The target was a PTS EIIB type-3 domain-containing protein from Bacillota.

Target sequence: MKILLACNLGMSTSLLVEKIKEEAKKKNIDAEVDAVPFDKVALSVNQTDILLLGPQVRYLVNKFKDQFGDKIPVIEAMNMSDYALLKADNILRDAMDLYNKKK

Starting antibody Fv, with heavy and light chains each numbered sequentially: VH: EVQLVESGGGLVKPGGSLKLSCAASGFTSNFNIESWVRQTPEKRLEWVAMIITLEGETYYPDSVKGRFTISRDNAKNTLYLQMSSLRSEDTAMYYCARDDMLTDSLYWGQGTLVTVSS VL: DIQMTQSPASQSASLGESVTITCLASQTISIALAWYQQKPGKSPQLLIYAISNLADGVPSRFSGSGSGTKFSFKISSLQAEDFVSYYCQQYNVKYTTFGGGTKLEIK

This is the structural model for those sequences.
Amino acid sequence: MKILLACNLGMSTSLLVEKIKEEAKKKNIDAEVDAVPFDKVALSVNQTDILLLGPQVRYLVNKFKDQFGDKIPVIEAMNMSDYALLKADNILRDAMDLYNKKK
Amino acid sequence: EVQLVESGGGLVKPGGSLKLSCAASGFTSNFNIESWVRQTPEKRLEWVAMIITLEGETYYPDSVKGRFTISRDNAKNTLYLQMSSLRSEDTAMYYCARDDMLTDSLYWGQGTLVTVSS
Amino acid sequence: DIQMTQSPASQSASLGESVTITCLASQTISIALAWYQQKPGKSPQLLIYAISNLADGVPSRFSGSGSGTKFSFKISSLQAEDFVSYYCQQYNVKYTTFGGGTKLEIK
Repeated sequence: MKILLACNLGMSTSLLVEKIKEEAKKKNIDAEVDAVPFDKVALSVNQTDILLLGPQVRYLVNKFKDQFGDKIPVIEAMNMSDYALLKADNILRDAMDLYNKKK
Repeated sequence: EVQLVESGGGLVKPGGSLKLSCAASGFTSNFNIESWVRQTPEKRLEWVAMIITLEGETYYPDSVKGRFTISRDNAKNTLYLQMSSLRSEDTAMYYCARDDMLTDSLYWGQGTLVTVSS
Repeated sequence: DIQMTQSPASQSASLGESVTITCLASQTISIALAWYQQKPGKSPQLLIYAISNLADGVPSRFSGSGSGTKFSFKISSLQAEDFVSYYCQQYNVKYTTFGGGTKLEIK
């Protein structure tokens, strides 16, 4: 599966991407994880299963659901506390719970 | 107005210790990734410490691991670098840098000079 | 750790020319590649993030490209203020590393 994180610069989300990859490996989840600036999401949405928005761009959730919701099963903003503390286990768990409900 | 101001640099003998400070002002949250980056006399840039401010997790490259300690005083909004067992190759301009996670904005200080010489 | 090999170490050029600076990563990185400008006596300033995105306020004559292990930074129509130093940075893994730098000098 493919998990895409979207934010402004991608610097803090790149560290979070690495932590999510480590957590997925621990849980034997086969996931490709990447981060993009929010204004480049359209170029990277092909075959994306889960789009997670950083808190700084949470105001875009409904816009992205309208624009990409027929291509991306899960589009949500990350919890602000989990993002700020880089709680990759919580972020991955919540994303997987939403993804499994959509199946 | 956002500012980062480093201090505490100076001349120290090999084997000595020094504590650098980076005072931050104009920031309203503790949701940051903060770093120390040094620039050698040869103009090479080298990351030497990182802290995730609220969570407190720290990271170091092997070149300084065990000798340098990054820490933070949240109440003073001040970042520290405790340096020990200093070597001549630690001579550099030391910058603090801050990525504000809520805005994803990157800020740099102006640096403080550390000279390690006999 | 990922090593970043930046070339050239120095480059001479004239006003109005274009220059290209290259960084090679020791292993594949995704999009977490930045370019910085550093003026004498100043801290580094972010120009480009995520390979090709201009930071706020950066002129369009600056551009970045690349993928995998090879990344390029280009300045078109060089201005007098562009004759300073430039660095790439990878921030794709836990630890970040910088290229060795390129000093751009006016002919």

Every structure and effect on binding described here came from computation, not from experiment.

The first candidate, heavy M101I, was predicted to strengthen binding. In CDR-H3, Ile101 lay against the same target residues as the methionine had: Ser12, Tyr83, Ala84 and Leu86. Nearby, heavy Phe31 reached target Leu85, and heavy Leu102 gained contact with Ala84 and a backbone hydrogen bond to Gln56, although heavy Asp99 and Asp104 lost hydrogen bonds to the target backbone. The stiffer, β-branched side chain may have seated the loop better on this largely nonpolar patch. This candidate became the parent.

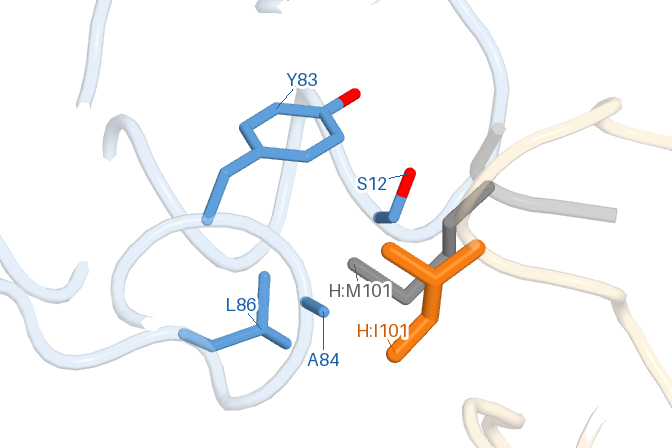
Heavy M101I beside target Ser12, Tyr83, Ala84 and Leu86, with the old side chain in gray, the new one in orange and the target's residues in blue. Throughout, dashed lines are the polar contacts of just the one model drawn; only those that persist from model to model count as bonds in the text.

Heavy F31W/L54Q was predicted to weaken binding greatly. In the parent, Phe31 of CDR-H1 rested on target Ala84 and Leu85, and Leu54 of CDR-H2 grazed Leu85. The candidate could not be placed reliably on the target, so its new contacts were unknown. A bulkier ring or a polar amide might each have disturbed this hydrophobic spot. Neither change was kept.

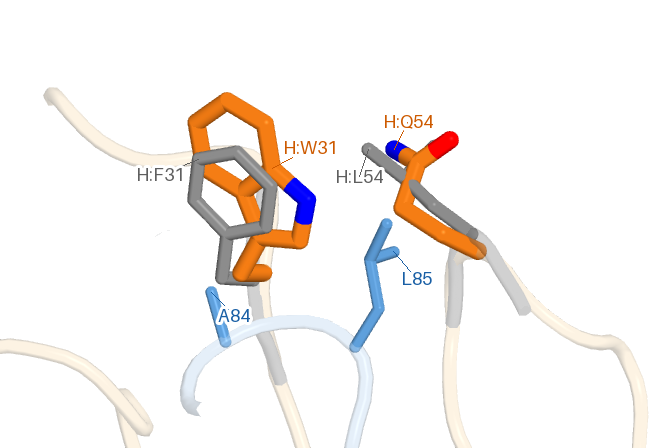
Heavy F31W/L54Q with target Ala84 and Leu85.

For heavy I52Y/I101L, the prediction was much weaker binding. Ile52 of CDR-H2 had touched target Leu15 and Leu86, while Ile101 met Leu86 and its surrounding patch. No trustworthy bound structure emerged to explain the loss. Tyrosine may have been too large between the target's leucines, or leucine may have been the wrong shape at heavy position 101. The parent stayed in place.

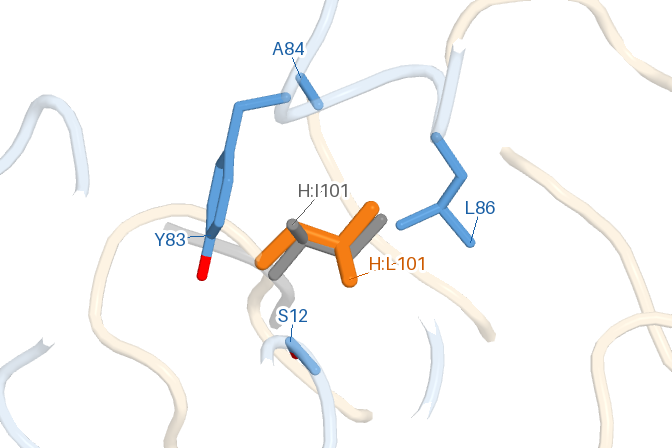
Heavy I101L with target Ser12, Tyr83, Ala84 and Leu86.

Heavy I101K/light V93L was predicted to weaken binding. Lys101 hydrogen-bonded to target Ser12 and Tyr83 and, through its backbone, to Gln56, but gave up the isoleucine's contacts with Ala84 and Leu86. Heavy Phe31 and Leu102 also lost nonpolar contacts. In CDR-L3, light position 93 merely traded a faint touch on target Glu18 for one on Ser14. The new polar bonds probably did not repay the lost hydrophobic burial, though the light change may have contributed. Both were dropped.

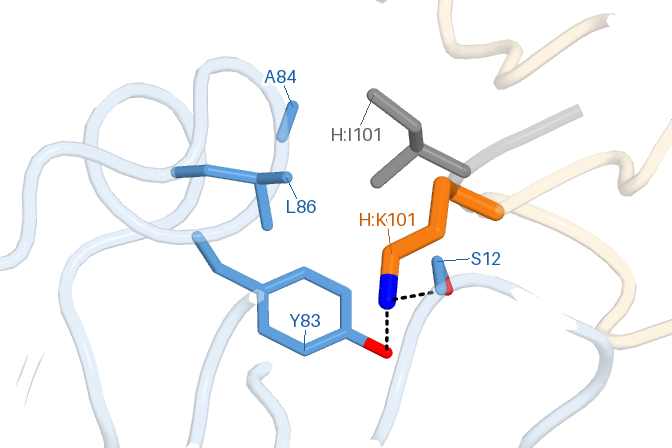
Heavy I101K with target Ser12, Tyr83, Ala84 and Leu86.

Weaker binding was also predicted for heavy D104T/light Y49G. Thr104 in CDR-H3 kept the aspartate's contacts with target Asn8 and Gly10. Light Tyr49, a framework residue, had only skimmed Asn8 and Leu9, and glycine made no consistent contact there. Farther away, light Lys94 lost its backbone hydrogen bond to target Glu18. These small differences did not clearly explain the result, and the parent was retained.

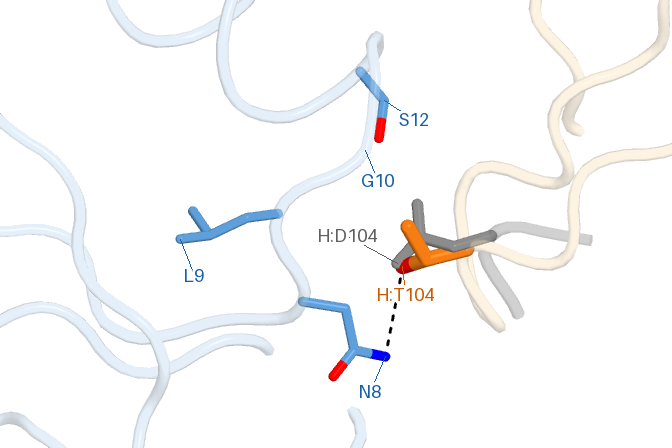
Heavy D104T with target Asn8, Leu9, Gly10 and Ser12.

Heavy I33L/light K94R was predicted to strengthen binding. In CDR-H1, Leu33 kept contact with target Met11 and exchanged Ser12 and Leu86 for Leu15. In CDR-L3, Arg94 preserved the lysine's contacts with Leu15 and Glu18 and its salt bridge to Glu22, and added a salt bridge to Glu18. Arginine's broad guanidinium group suits a pair of acids one helical turn apart, but the gain could have come from either change. Both were carried into the new parent.

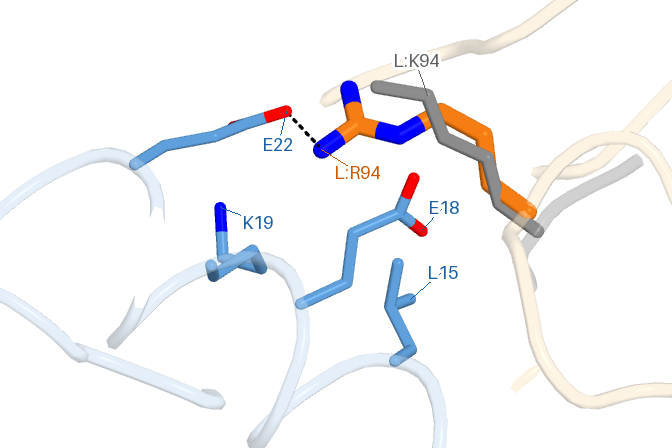
Light K94R with target Leu15, Glu18, Lys19 and Glu22.

Heavy I101M, which restored the starting residue, was predicted to weaken binding sharply. Methionine still touched target Ser12, Tyr83 and Ala84, but no longer Leu86. Heavy Phe31 lost target Leu85, heavy Leu33 lost Leu15, and heavy Leu102 lost its backbone bond to Gln56. The Phe31 and Leu102 contacts had first appeared with isoleucine, which supported the idea that it helped position its neighbors. Ile101 was kept.

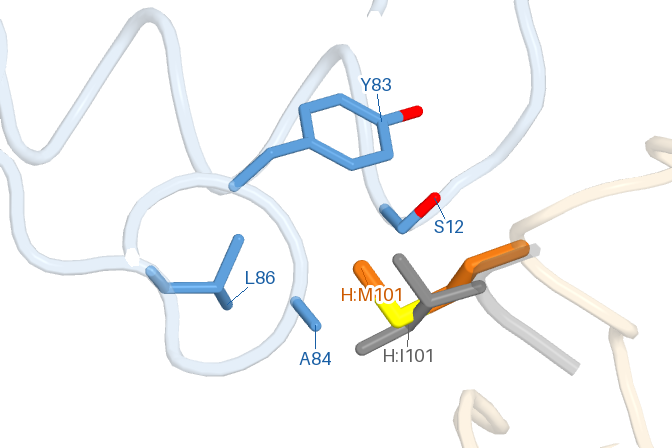
Heavy I101M with target Ser12, Tyr83, Ala84 and Leu86.

The candidate heavy E57A/D104W was predicted to weaken binding. Alanine removed the salt bridge from Glu57 in CDR-H2 to target Lys19. Trp104 lost the aspartate's hydrogen bond to Asn8, but spread over Cys7, Asn8 and Gln56 and hydrogen-bonded to Tyr83. Meanwhile, light Arg94 lost its hold on target Glu18. The larger footprint apparently did not make up for the missing charge pairs, and the candidate was set aside.

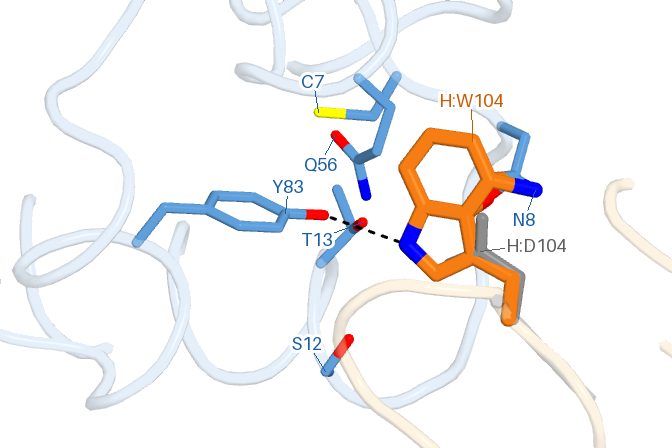
Heavy D104W with target Cys7, Asn8, Ser12, Thr13, Gln56 and Tyr83.

A large weakening of binding was predicted for heavy F31L/light S30G. Heavy Phe31 had covered target Ala84 and Leu85, whereas light Ser30 in CDR-L1 had only brushed Asp34. The binding orientation became too uncertain to read contacts from. Together with the earlier tryptophan candidate, this suggested that phenylalanine's size and shape mattered, although neither candidate changed it alone. The parent was unchanged.

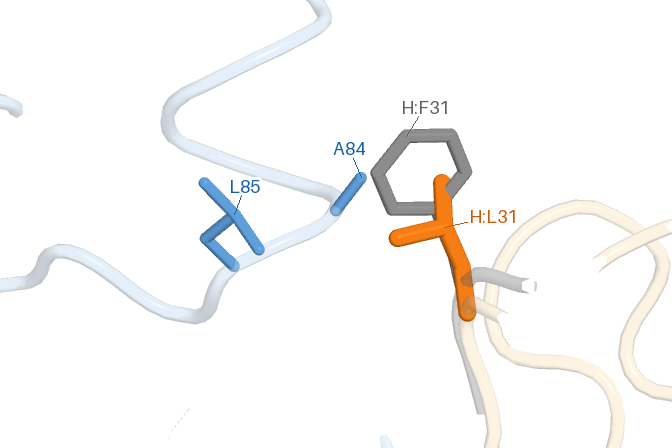
Heavy F31L with target Ala84 and Leu85.

With heavy Y59T/D99T, binding was predicted to weaken. Tyr59 in CDR-H2 had leaned on target Leu15, which the shorter threonine no longer held. Asp99 in CDR-H3 had hydrogen-bonded to the backbone of target Met11, while Thr99 only grazed Met11 and Ser12. Heavy Asp104 picked up bonds to the nearby target backbone, but light Arg94 loosened against Glu18. Lost cover over Leu15 and the lost carboxylate were both plausible causes, and neither change was adopted.

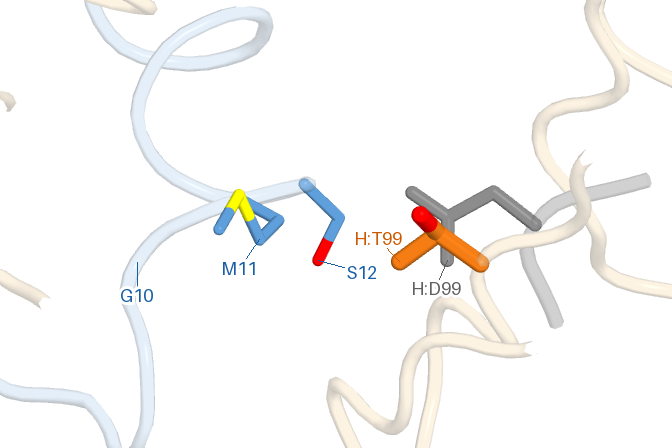
Heavy D99T with target Gly10, Met11 and Ser12.

Light I31Y/N92K was predicted to strengthen binding greatly. In CDR-L1, Ile31 had touched target Leu9, whereas Tyr31 lay across Val36, Pro37 and Lys40, at the end of a strand and the loop beyond it. Aromatic rings stack well against proline and the aliphatic part of lysine. In CDR-L3, Lys92 replaced a marginal contact with target Ser14 by a salt bridge to Asp34. Heavy Asp99 lost its bond to the Met11 backbone, evidently at a tolerable cost. The two changes, whose shares of the gain were unresolved, defined the next parent.

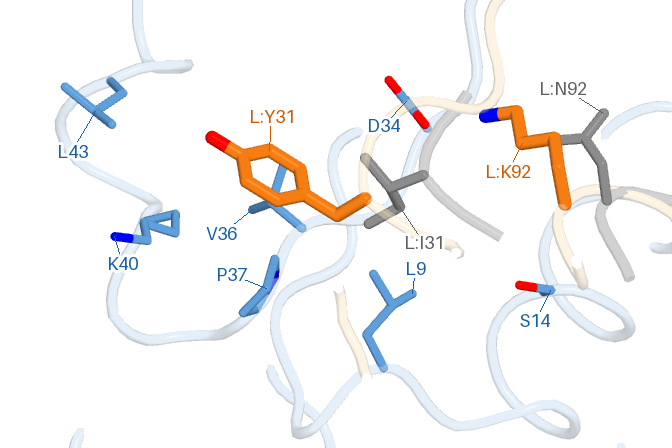
Light I31Y/N92K with target Leu9, Ser14, Asp34, Val36, Pro37, Lys40 and Leu43.

Light Y31R was predicted to weaken binding severely. Where tyrosine had sat firmly on target Val36, Pro37 and Lys40, arginine made only glancing contact with these residues and Leu9. New hydrogen bonds from heavy Asp99 to target Ser12 did not rescue it. As a single change, it showed how much the prediction depended on this position, probably because the ring fitted the surface and a positive charge was unwelcome beside Lys40. Tyr31 stayed.

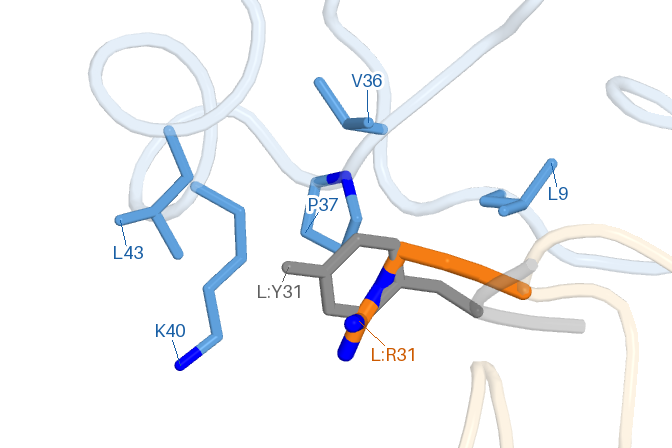
Light Y31R with target Leu9, Val36, Pro37, Lys40 and Leu43.

Heavy I52T/light Y31D was likewise predicted to weaken binding greatly. Light Asp31 formed a salt bridge with target Lys40 and still touched Pro37, but lost Val36. Heavy Thr52 scarcely reached Leu15 and let go of Leu86, while heavy Phe31 came away from Ala84 and Leu85. Both changes shrank a side chain and made it more polar, and a complementary charge seemed unable to offset the combined loss of nonpolar contact. The parent was kept.

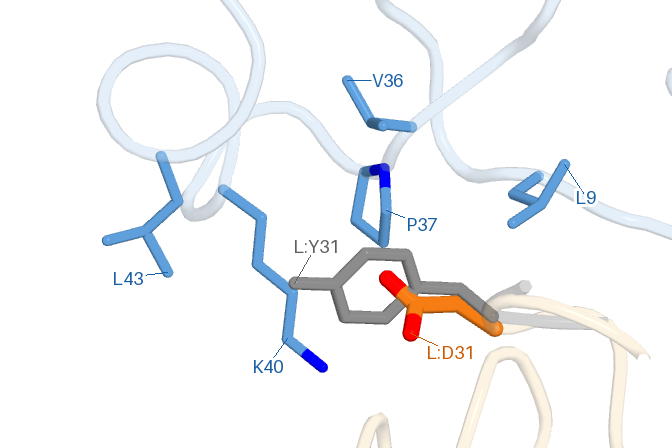
Light Y31D with target Leu9, Val36, Pro37, Lys40 and Leu43.

Light N53K was predicted to leave binding about the same. In CDR-L2, Asn53 had been just within reach of target Pro37. Lysine made fuller contact with it and formed a salt bridge to Asp39. A charge pair at the rim of an interface may gain little more than it costs in lost hydration and flexibility. The change was not carried forward.

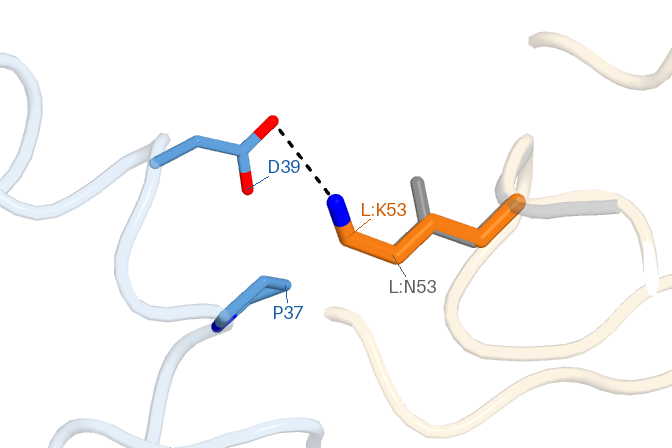
Light N53K with target Pro37 and Asp39.

For heavy L33H/I101L, binding was predicted to weaken markedly. His33 kept target Ser12 and Leu15 but lost Met11, and Leu101 kept Ser12 and Ala84 but lost Tyr83 and Leu86. Heavy Tyr59 and light Arg94 also left target Leu15, although heavy Met50 gained contact with it. Leucine at position 101 had now appeared in two poor candidates, suggesting that branching mattered as well as hydrophobicity, though it was never tested alone. Both changes were discarded.

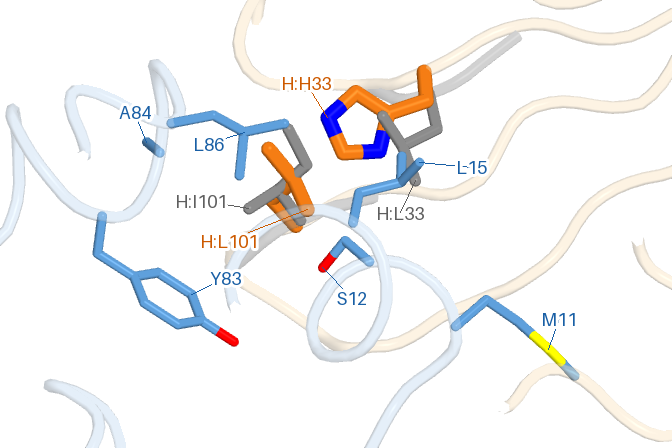
Heavy L33H/I101L with target Met11, Ser12, Leu15, Tyr83, Ala84 and Leu86.

Heavy E55L/light Y49E made little difference to predicted binding. Heavy Glu55 in CDR-H2 had skirted target Leu85, and leucine only skirted Lys19, Leu85 and Leu86. Light Glu49 replaced the tyrosine's contact with target Asn8 by slight touches on Asn8, Leu9 and Gly10. Both positions looked peripheral in this parent, although opposing effects could have canceled. Neither change was taken up.

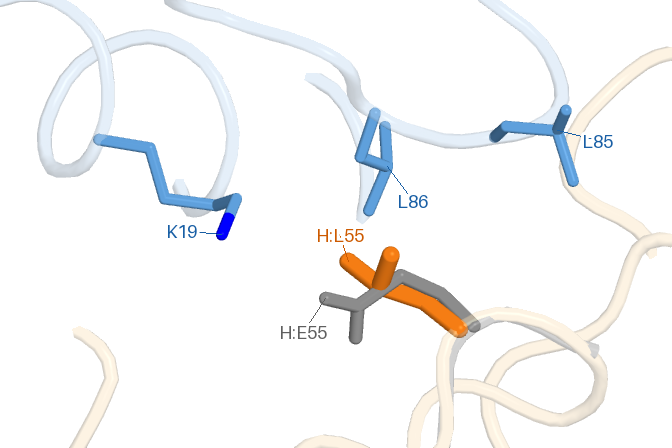
Heavy E55L with target Lys19, Leu85 and Leu86.

The best design overall was therefore the parent established by light I31Y/N92K. It carried heavy I33L/M101I and light I31Y/N92K/K94R, had a confidently modelled interface, and was predicted to bind far more strongly than the starting antibody.

Final sequence: VH: EVQLVESGGGLVKPGGSLKLSCAASGFTSNFNLESWVRQTPEKRLEWVAMIITLEGETYYPDSVKGRFTISRDNAKNTLYLQMSSLRSEDTAMYYCARDDILTDSLYWGQGTLVTVSS VL: DIQMTQSPASQSASLGESVTITCLASQTISYALAWYQQKPGKSPQLLIYAISNLADGVPSRFSGSGSGTKFSFKISSLQAEDFVSYYCQQYKVRYTTFGGGTKLEIK

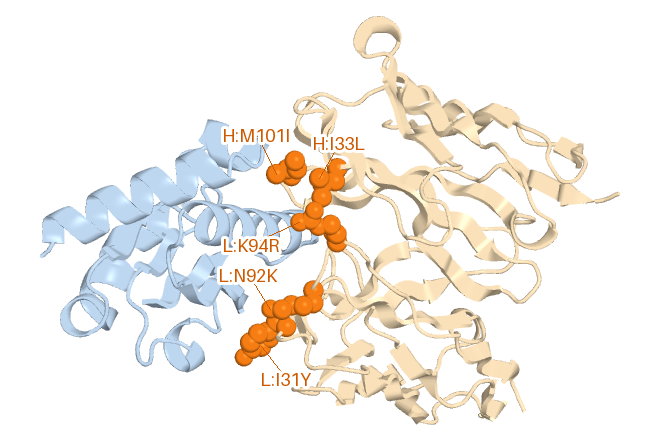
The final complex, with the target in pale blue, the binder in pale orange and the side chains that differ from the start as orange spheres.

The predictions favored close-fitting hydrophobic side chains over the target's Met11, Leu15 and Tyr83 to Leu86. The clearest preference was for isoleucine at heavy 101, which beat methionine in both direct comparisons. Around it, heavy Phe31 covered target Ala84 and Leu85, heavy Ile52 spanned Leu15 and Leu86, and heavy Leu33 and Leu102 filled in beside them, though these rested on paired changes or contacts alone. On the other side of the interface, the predictions favored an aromatic ring at light 31, against target Val36, Pro37 and Lys40. Light Tyr91, never varied, lay along target Leu9 to Met11.

Around these patches, the favored design matched the target's charges: light Arg94 with Glu18 and Glu22, light Lys92 with Asp34, and heavy Glu57 with Lys19. Extra bonds were not enough in themselves, since a salt bridge from light 53 brought no predicted gain. The predictions argued against trading nonpolar contact for charge at heavy 101 or light 31 and, less directly, against resizing heavy Phe31 or Ile52 or assuming that leucine could stand in for heavy Ile101.